# Designing a minibinder against the methyltransferase RlmH

The surface this binder covers combines helices and loops, with nonpolar side chains bordered by charged ones. It belongs to ribosomal RNA large subunit methyltransferase H (RlmH) from Desulfitobacterium hafniense, and the 63-residue minibinder meets it mainly through helices 2 and 3. Every structure and every verdict on binding here comes from computation, not experiment.

Target sequence: MLQIKIVAVGKIRERFLMEGIKEYAKRLSAYIRLEMTEIADEPCPERLSAADEERVKDREGERLLKGIGPQEHVILLDLQGKEFTSPDFSEYMDDLALMGKSSVTFIIGGSLGVSGEVRKRADYRWSFSRLTFPHPLMRLMLLEQIYRAMRISKGEPYHK

Starting binder sequence: MTKEEKLKERFKKFKEKFPNAEFEISVIDFLMDLLKFVKDEKDKEKLKDLIFRLLDKFEEELQ

Backbone model:
Amino acid sequence: MLQIKIVAVGKIRERFLMEGIKEYAKRLSAYIRLEMTEIADEPCPERLSAADEERVKDREGERLLKGIGPQEHVILLDLQGKEFTSPDFSEYMDDLALMGKSSVTFIIGGSLGVSGEVRKRADYRWSFSRLTFPHPLMRLMLLEQIYRAMRISKGEPYHK
Amino acid sequence: MTKEEKLKERFKKFKEKFPNAEFEISVIDFLMDLLKFVKDEKDKEKLKDLIFRLLDKFEEELQ
């Protein structure tokens, strides 16, 4: 069974988001083995210099990368990355499995983004949309996109 | 009209106006599906508010 790890910076505080995450994790349990890891965000004063922002990203990046082995396939959610259609993402995931990649790790950085080292580690940088979304919503959106990809892969209905 | 009915009508109009915003439509659609599983009324209200705010944001940015 494909293993998916999601490593994300920051805490989800809204109960309805946690309920959504639980629901999609439950739906995914039929297709994958899911692990979710939450990395503590750095304390972030309201006003940050560019240098302070880079230090926050570097510290968060170090924690994000700590548990990632060199052989893992890493997908970074990144506004500067490439977009997928849902069928293209489903095909990408299927191709990884055919290439023998049994473990895939998704990274969600903090509100400031990620360090250069995290970008260098990523095997694919994925942009959901040109539009930005509230950071706490990203985890739920990712789970839904993975679920959609699994439904497409199995030829199961999930379309409107 | 209930708030949920207003939200459904608002989403219908959004899809008619921006039919090519496929990802944004899919996000709203799954959040509306999630409303069916959220039991607490206060939490439902927060989720509806999020959906309205996302629709507002998307309409402004897609102009």
């Amino acid at each position: 069974m494909l293993q998916i790890k999601i490593v994300a910076v920051g805490k989800i505080r809204e109960r309805f988001l946690m309920e959504g995450i639980k629901e999609y994790a439950k739906r995914l349990s039929a297709y994958i083995r899911l692990e979710m890891t939450e990395i503590a965000d750095e304390p972030c004063p309201e006003r940050l210099s560019a240098a302070d922002e880079e230090r926050v990203k570097d510290r968060e990046g170090e924690r994000l990368l700590k548990g990632i082995g060199p052989q893992e396939h890493v997908i970074l959610l990144d506004l500067q990355g490439k977009e997928f259609t849902s069928p293209d993402f489903s095909e990408y995931m299927d191709d990884l499995a055919l290439m023998g990649k049994s473990s895939v790790t998704f990274i969600i950085g903090g509100s400031l983004g990620v360090s250069g080292e995290v970008r260098k580690r990523a095997d694919y940088r994925w942009s959901f949309s040109r539009l930005t979304f509230p950071h706490p919503l990203m985890r739920l959106m990712l789970l839904e996109q993975i679920y959609r990809a699994m439904r497409i892969s199995k030829g199961e209905p999930y379309h409107k | 009209m209930t708030k949920e009915e207003k939200l459904k009508e608002r989403f219908k109009k959004f899809k008619e106006k921006f039919p090519n915003a496929e990802f944004e439509i899919s996000v709203i659609d799954f959040l509306m599906d999630l409303l069916k599983f959220v039991k607490d009324e206060k939490d439902k209200e927060k989720l509806k508010d999020l959906i309205f705010r996302l629709l507002d944001k998307f309409e402004e940015e897609l102009q």

Each design is made from, and compared with, the parent sequence, meaning the best one so far. Target residues are identified as such, and all others belong to the binder.

## The helices facing target Phe16 and Gly20

Leu34 rests on target Gly20, Leu47 lies against target Phe16, and Ile51 has no lasting target contact. What follows from swapping Leu34 to Val, Leu47 to Ala and Ile51 to Met?

Computed binding goes down sharply, so the starting sequence remains the parent. Val34 and Ala47 keep the same partners, while Asp29 loses its salt bridge to target Lys160. Smaller side chains may pack more loosely, but this design alone cannot assign the loss.

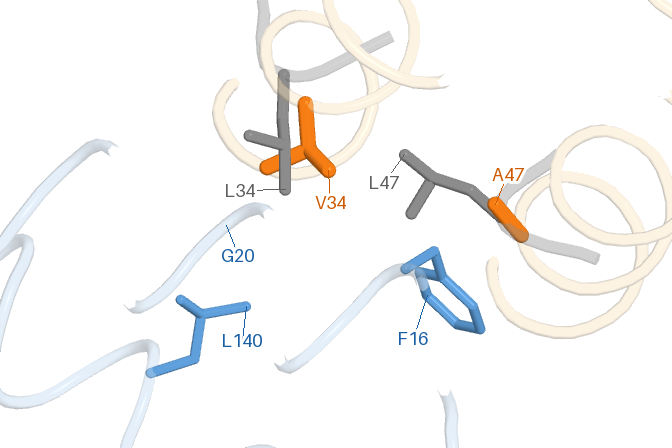
Leu34 to Val and Leu47 to Ala, with old side chains in gray, new ones in orange, and target Phe16, Gly20 and Leu140 in blue. Here and below, any dashes link polar atoms that lie close in one sampled model; the text goes by what most predictions agree on, which may be fewer bonds.

What does Leu47 to Ala do by itself, at that same contact with target Phe16?

It gives a much poorer predicted binder. Alanine still reaches the ring, but salt bridges from Asp33 to target Arg27 and Asp40 to target Arg15 disappear. Leucine's bulk probably helps seat the binder, and its removal could be enough to explain the previous design.

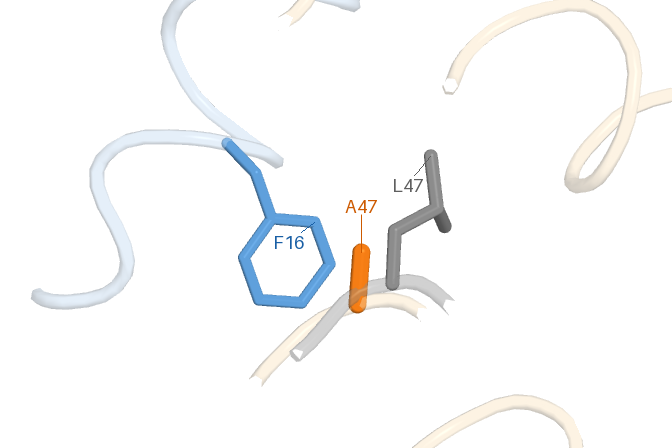
Leu47 to Ala beside target Phe16.

Leu31 only grazes target Leu137 and Leu140. How does Leu31 to Phe fare?

The swap is predicted to be strongly deleterious. The modelled complex is too uncertain for its contacts to be read, so a lack of room for the ring is only a guess.

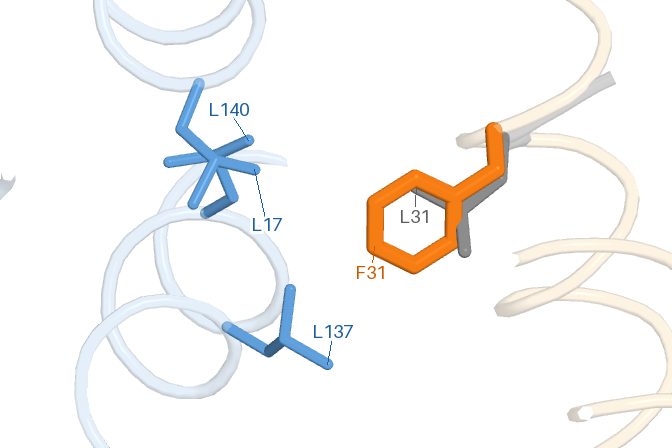
Leu31 to Phe near target Leu17, Leu137 and Leu140.

Leu34 covers target Gly20, which has no side chain. What is the effect of Leu34 to Tyr?

Computed binding drops steeply. Tyr34 hydrogen-bonds to the backbone of target Phe16 and Gly20, but Asp29 and Asp33 lose their salt bridges and Phe30 leaves target Met141. The large ring plausibly displaces helix 2, costing more than the new bonds return.

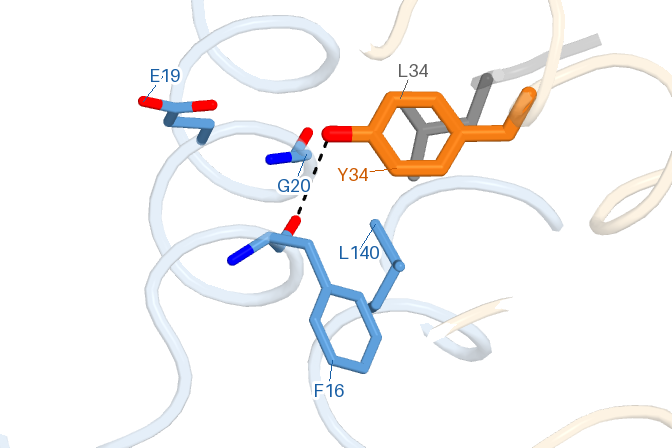
Leu34 to Tyr with target Phe16, Glu19, Gly20 and Leu140.

## The patch around target Met141 and Phe133

Phe30 nestles among target Tyr24, Leu140, Met141 and Glu144. What happens with Phe30 to Met?

Computed binding goes up, and this design becomes the parent sequence. Met30 meets the same residues, although Val27 parts from target Phe133 and Asp29 from target Lys160. The contacts do not explain the gain, but flexible methionine may fit this hollow more comfortably than a rigid ring.

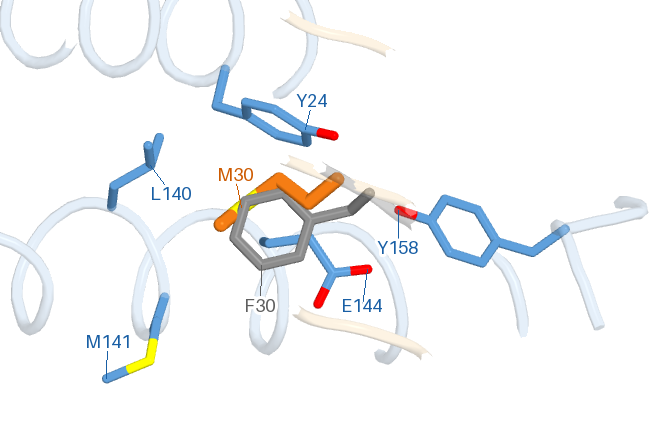
Phe30 to Met among target Tyr24, Leu140, Met141 and Glu144.

Phe23 touches target Phe128, Ser129, Phe133, Met141 and Gln145. Lys46 pairs with target Glu14 and leans on target Phe16, while Glu61 lies against target Leu131. How do Phe23 to Met, Lys46 to Gln and Glu61 to Ala fare together?

They are predicted to be neutral and are not kept. All three preserve their packing, the salt bridge at position 46 goes, and Ser26 gains a hydrogen bond to target Gln145. The two charges seem dispensable, though opposing effects could be cancelling.

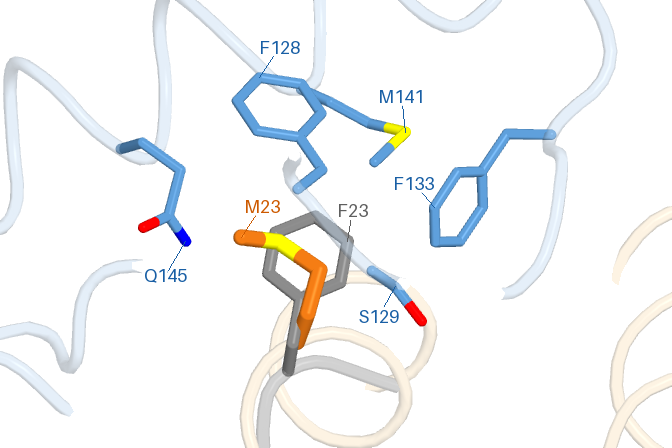
Phe23 to Met with target Phe128, Ser129, Phe133, Met141 and Gln145.

Along helix 3, Leu50, Leu54 and Glu61 meet target Phe16, Pro134 and Leu131, respectively. What comes of Leu50 to Val, Leu54 to Ile and Glu61 to Pro?

This is a far poorer predicted binder. Those contacts persist, but Lys57 loses its hydrogen bonds to target Thr132, and Leu62 leaves target Leu131. Proline interrupts helical hydrogen bonding, and valine and isoleucine favor helices less than leucine does, so the helix may be distorted.

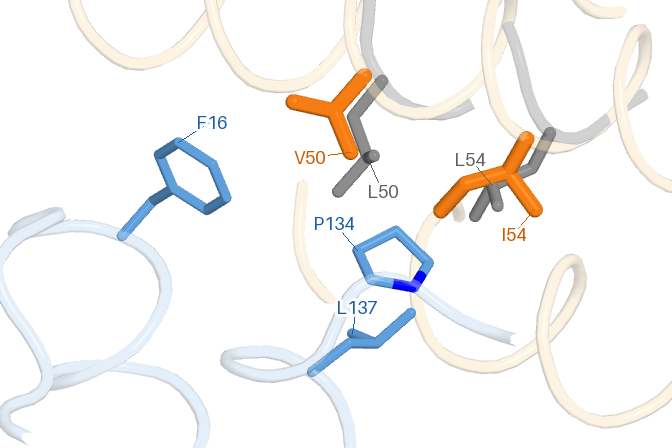
Leu50 to Val and Leu54 to Ile near target Phe16, Pro134 and Leu137.

Glu24 hydrogen-bonds to target Ser129 and rests on target Leu131. What does Glu24 to Asp change?

Computed binding goes down, even though Asp24 retains both interactions. The contacts offer no clear cause, but a side chain one carbon shorter may give target Leu131 less nonpolar surface to lie against.

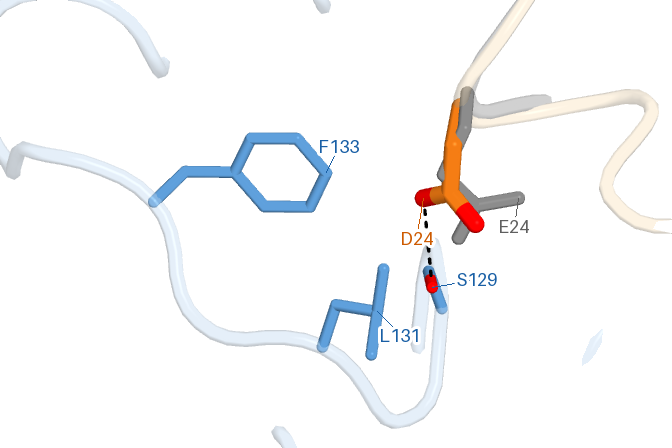
Glu24 to Asp beside target Ser129, Leu131 and Phe133.

Phe23 spans from target Phe128, Ser129 and Phe133 in a loop to target Met141 and Gln145 in a helix. How does Phe23 to Leu compare?

The swap is predicted to be deleterious. Leu23 holds the loop but reaches neither helical residue, which suggests that this pocket needs length as well as nonpolar character.

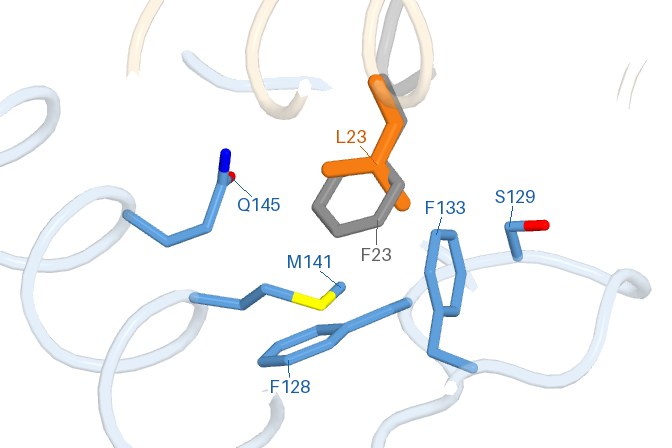
Phe23 to Leu with target Phe128, Ser129, Phe133, Met141 and Gln145.

## The edges of the interface

Asp33 forms a salt bridge with target Arg27, Phe58 covers target Leu131 and Phe133, and Glu61 also meets that leucine. What results from Asp33 to Asn, Phe58 to Glu and Glu61 to Asp?

Computed binding is essentially unchanged, and the parent sequence stays. Asn33 gives up the salt bridge, while Glu58 and Asp61 keep their neighbors. New contacts from Ser26 to target Gln145 and Val27 to target Phe133 may compensate, or these positions may simply be tolerant.

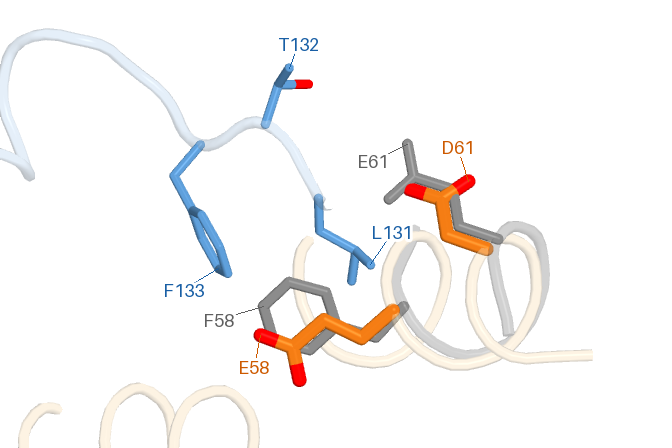
Phe58 to Glu and Glu61 to Asp near target Leu131, Thr132 and Phe133.

Glu45, in helix 3, makes no consistent contact with the target. Does Glu45 to Asp matter?

It is predicted to be neutral and is not carried forward. Asp45 also stays clear of the target. The salt bridge from Lys46 to target Glu14 disappears, again hinting that this pair contributes little.

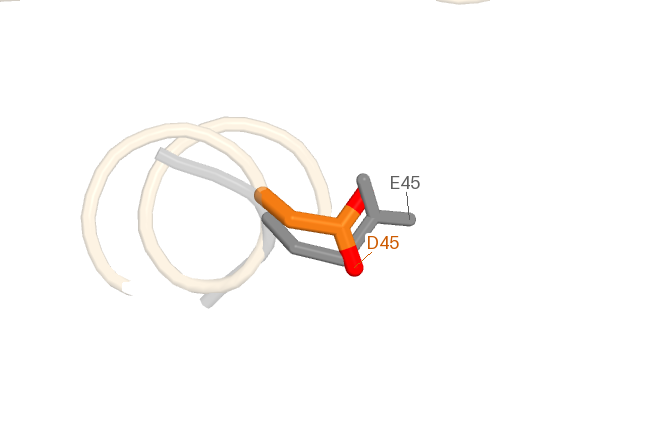
Glu45 to Asp, with no target residue near enough to show.

Asp43 lies against target Arg15 and pairs with its charge, but also sits near the negative target Glu19. What does Asp43 to Trp do?

Computed binding falls a long way. Trp43 spreads over target Glu14, Arg15 and Phe16, while the salt bridges at positions 43 and 46 are lost. A bulky, uncharged ring seems a poor substitute for pairing with arginine, even with the repulsion removed.

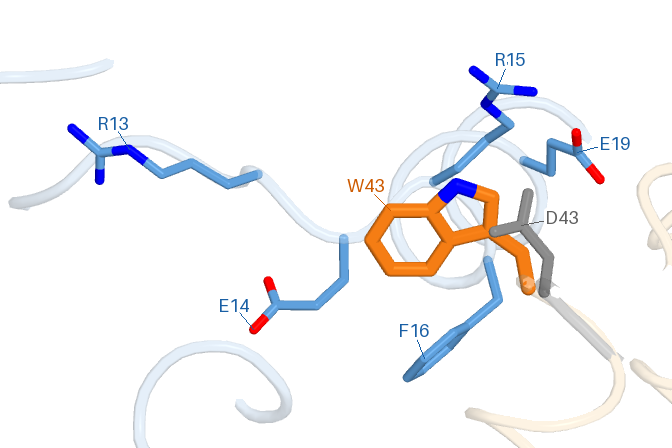
Asp43 to Trp with target Glu14, Arg15, Phe16 and Glu19.

## Along the face of helix 2

Phe23 occupies the pocket between target Phe128 and Gln145, Phe37 rests on target Glu23, and Leu47 meets target Phe16. How do Phe23 to Leu, Phe37 to Ile and Leu47 to Ala combine?

They make a poorer predicted binder. Leu23 retains only target Phe128 and Phe133, and Ile37 stays on target Glu23. Target Phe16 keeps Ala47 and gains Leu31, but loses Lys46 and Leu50. The swaps at 23 and 47 were each unfavorable alone and are the likely causes, leaving the effect of Ile37 unknown.

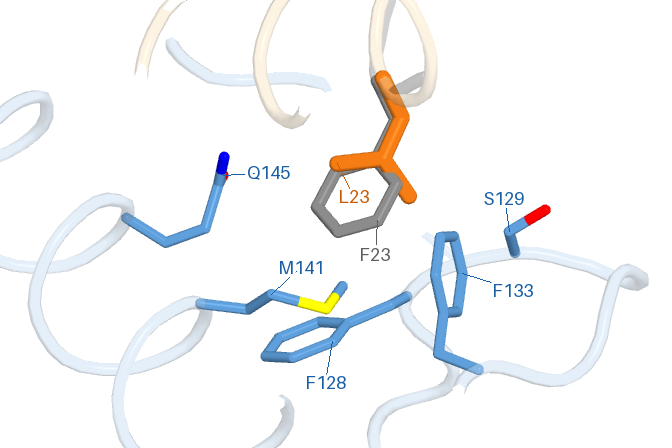
Phe23 to Leu amid target Phe128, Ser129, Phe133, Met141 and Gln145.

Ser26 brushes target Glu144, Gln145 and Arg148, Val27 touches target Met141, and Lys46 engages target Glu14 and Phe16. What about Ser26 to Tyr, Val27 to Ile and Lys46 to Ile?

The combination is predicted to be highly deleterious. Tyr26 settles on target Arg148 and Ile27 adds target Phe133, but Ile46 cannot form a salt bridge and Met30 loses target Met141. Extra bulk may wedge helix 2 away, though no swap is tested separately.

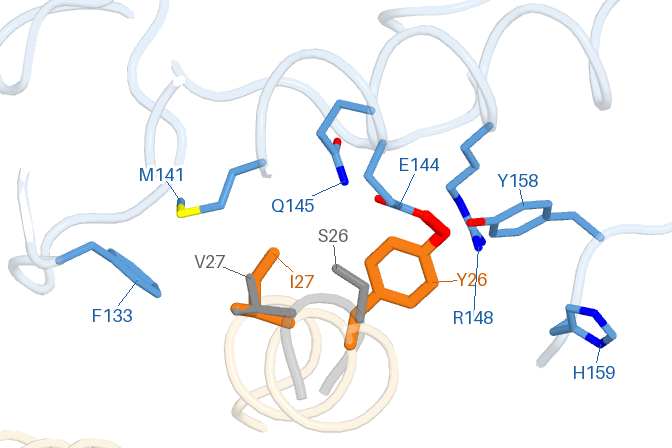
Ser26 to Tyr and Val27 to Ile near target Phe133, Met141, Gln145 and Arg148.

Leu34, Phe37 and Glu61 lie on target Gly20, Glu23 and Leu131, respectively. Where do Leu34 to Gln, Phe37 to Trp and Glu61 to Ser lead?

Computed binding goes down. Gln34 trades its packing for a hydrogen bond to the backbone of target Phe16, Trp37 covers target Glu19, Gly20 and Glu23, and Ser61 keeps its partner. Farther off, Glu24 lets go of target Ser129 and Leu131, so the swaps may together shift the helix.

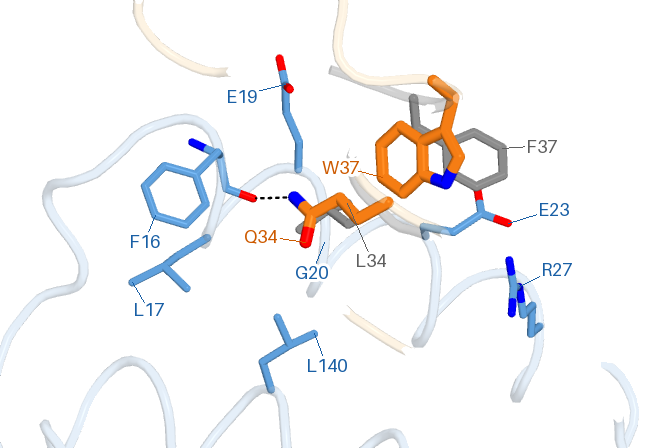
Leu34 to Gln and Phe37 to Trp with target Phe16, Glu19, Gly20 and Glu23.

Phe23 sits between the target's loop and helix, while Val38 and Leu47 both touch target Phe16. What is the result of Phe23 to Tyr, Val38 to Ala and Leu47 to Ile?

A much poorer predicted binder emerges. Tyr23 hydrogen-bonds to the backbone of target Phe84 but leaves target Phe133 and Met141. Ile47 still meets target Phe16, whereas Ala38 does not. The hydroxyl may draw the ring out of position, though thinner packing around target Phe16 could matter as much.

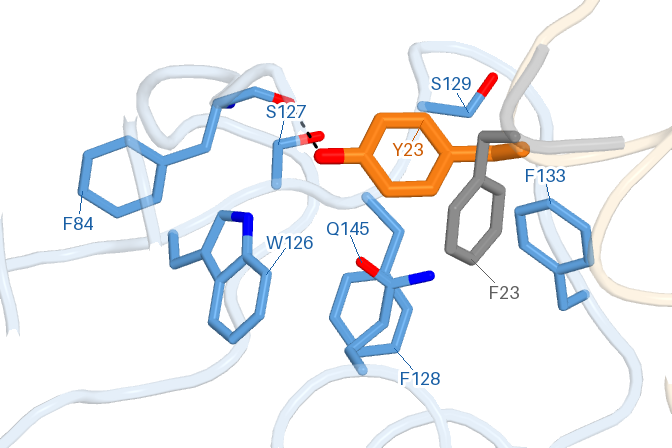
Phe23 to Tyr with target Phe84, Phe128, Ser129, Phe133 and Gln145.

Glu24 contacts target Ser129 and Leu131, Leu34 covers target Gly20, and Phe37 meets target Glu23. How do Glu24 to Phe, Leu34 to Val and Phe37 to Ile fare?

Together they are predicted to be beneficial, and all three join Met30 in the parent sequence. Phe24 stays on target Leu131 without the hydrogen bond to target Ser129, Val34 keeps target Gly20, and Ile37 touches target Glu19 and Glu23. Elsewhere, Ser26 bonds to target Gln145, Leu54 moves from target Pro134 to target Phe133, and Phe23 loses target Met141.

A ring may suit the nonpolar target Leu131, and smaller side chains at 34 and 37 may let the helices settle together, but no single swap can be credited. Val34 and Ile37 each appeared earlier alongside Ala47, so a poor combination need not rule out all its members.

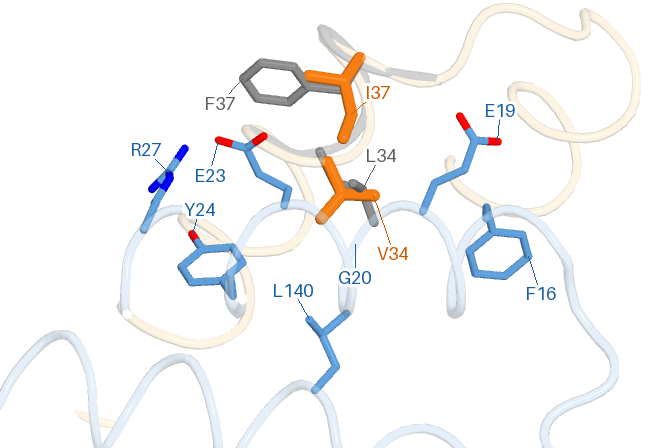
Leu34 to Val and Phe37 to Ile with target Phe16, Glu19, Gly20 and Glu23.

Glu22 skims target Ser86 and His159, Phe23 now touches target Phe128, Ser129, Phe133 and Gln145, and Lys39 just reaches target Glu19. What do Glu22 to Asp, Phe23 to Met and Lys39 to Met produce?

Computed binding goes down, so the parent sequence stands. Asp22 has no stable contact, Met39 remains marginal, and Met23 keeps only target Phe128 and Gln145. Ser26 switches its hydrogen bond to target Arg148. Methionine preserved the pocket's contacts in the earlier neutral design, so its fit may depend on the surrounding sequence, though the other swaps could contribute.

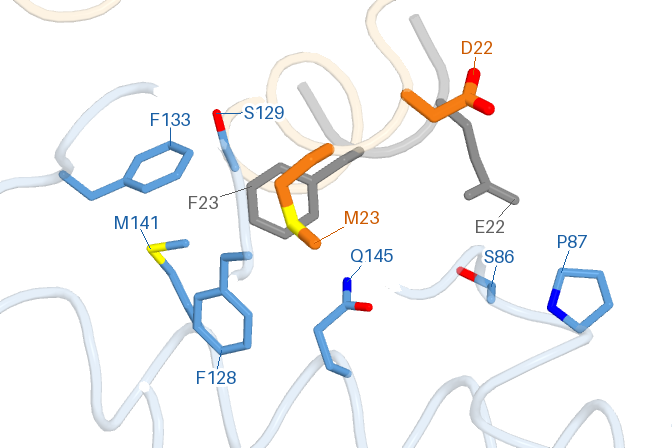
Phe23 to Met and Glu22 to Asp near target Ser86, Phe128, Phe133 and Gln145.

## The interface as a whole

The best design carries Glu24 to Phe, Phe30 to Met, Leu34 to Val and Phe37 to Ile. It is a far better predicted binder than the start, and its interface is modelled with confidence.

Final binder sequence: MTKEEKLKERFKKFKEKFPNAEFFISVIDMLMDVLKIVKDEKDKEKLKDLIFRLLDKFEEELQ

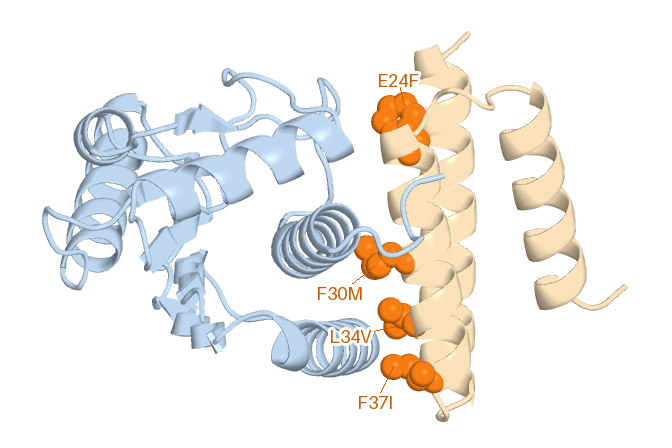
The final complex, with the target in pale blue, the binder in pale orange, and side chains that differ from the start as orange spheres.

The predictions favor a closely fitted nonpolar face on helix 2. Methionine at 30, against target Tyr24, Leu140, Met141 and Glu144, is the only gain traced to one swap. Phenylalanine is the most dependable choice at 23, where it links the target's loop to target Gln145. Phe24 on target Leu131 is favored as a set with compact, branched Val34 and Ile37 along the helix bearing target Gly20.

On helix 3, the predictions favor leucine at 47 against target Phe16 and aspartate at 43 beside target Arg15. The best design also retains leucines at 50 and 54, and a small serine at 26 on helix 2, although these were varied only in groups. Positions 33, 45, 46, 58 and 61 appear more forgiving.

The changes to avoid, by these predictions, are large rings at 31, 34 or 43 and shortening to leucine at 23, aspartate at 24 or alanine at 47. Tyrosine at 23 or 26 and proline in helix 3 are also suspect. An added hydrogen bond does not by itself raise computed binding here, and this target appears to reward side chains sized to keep both helices seated.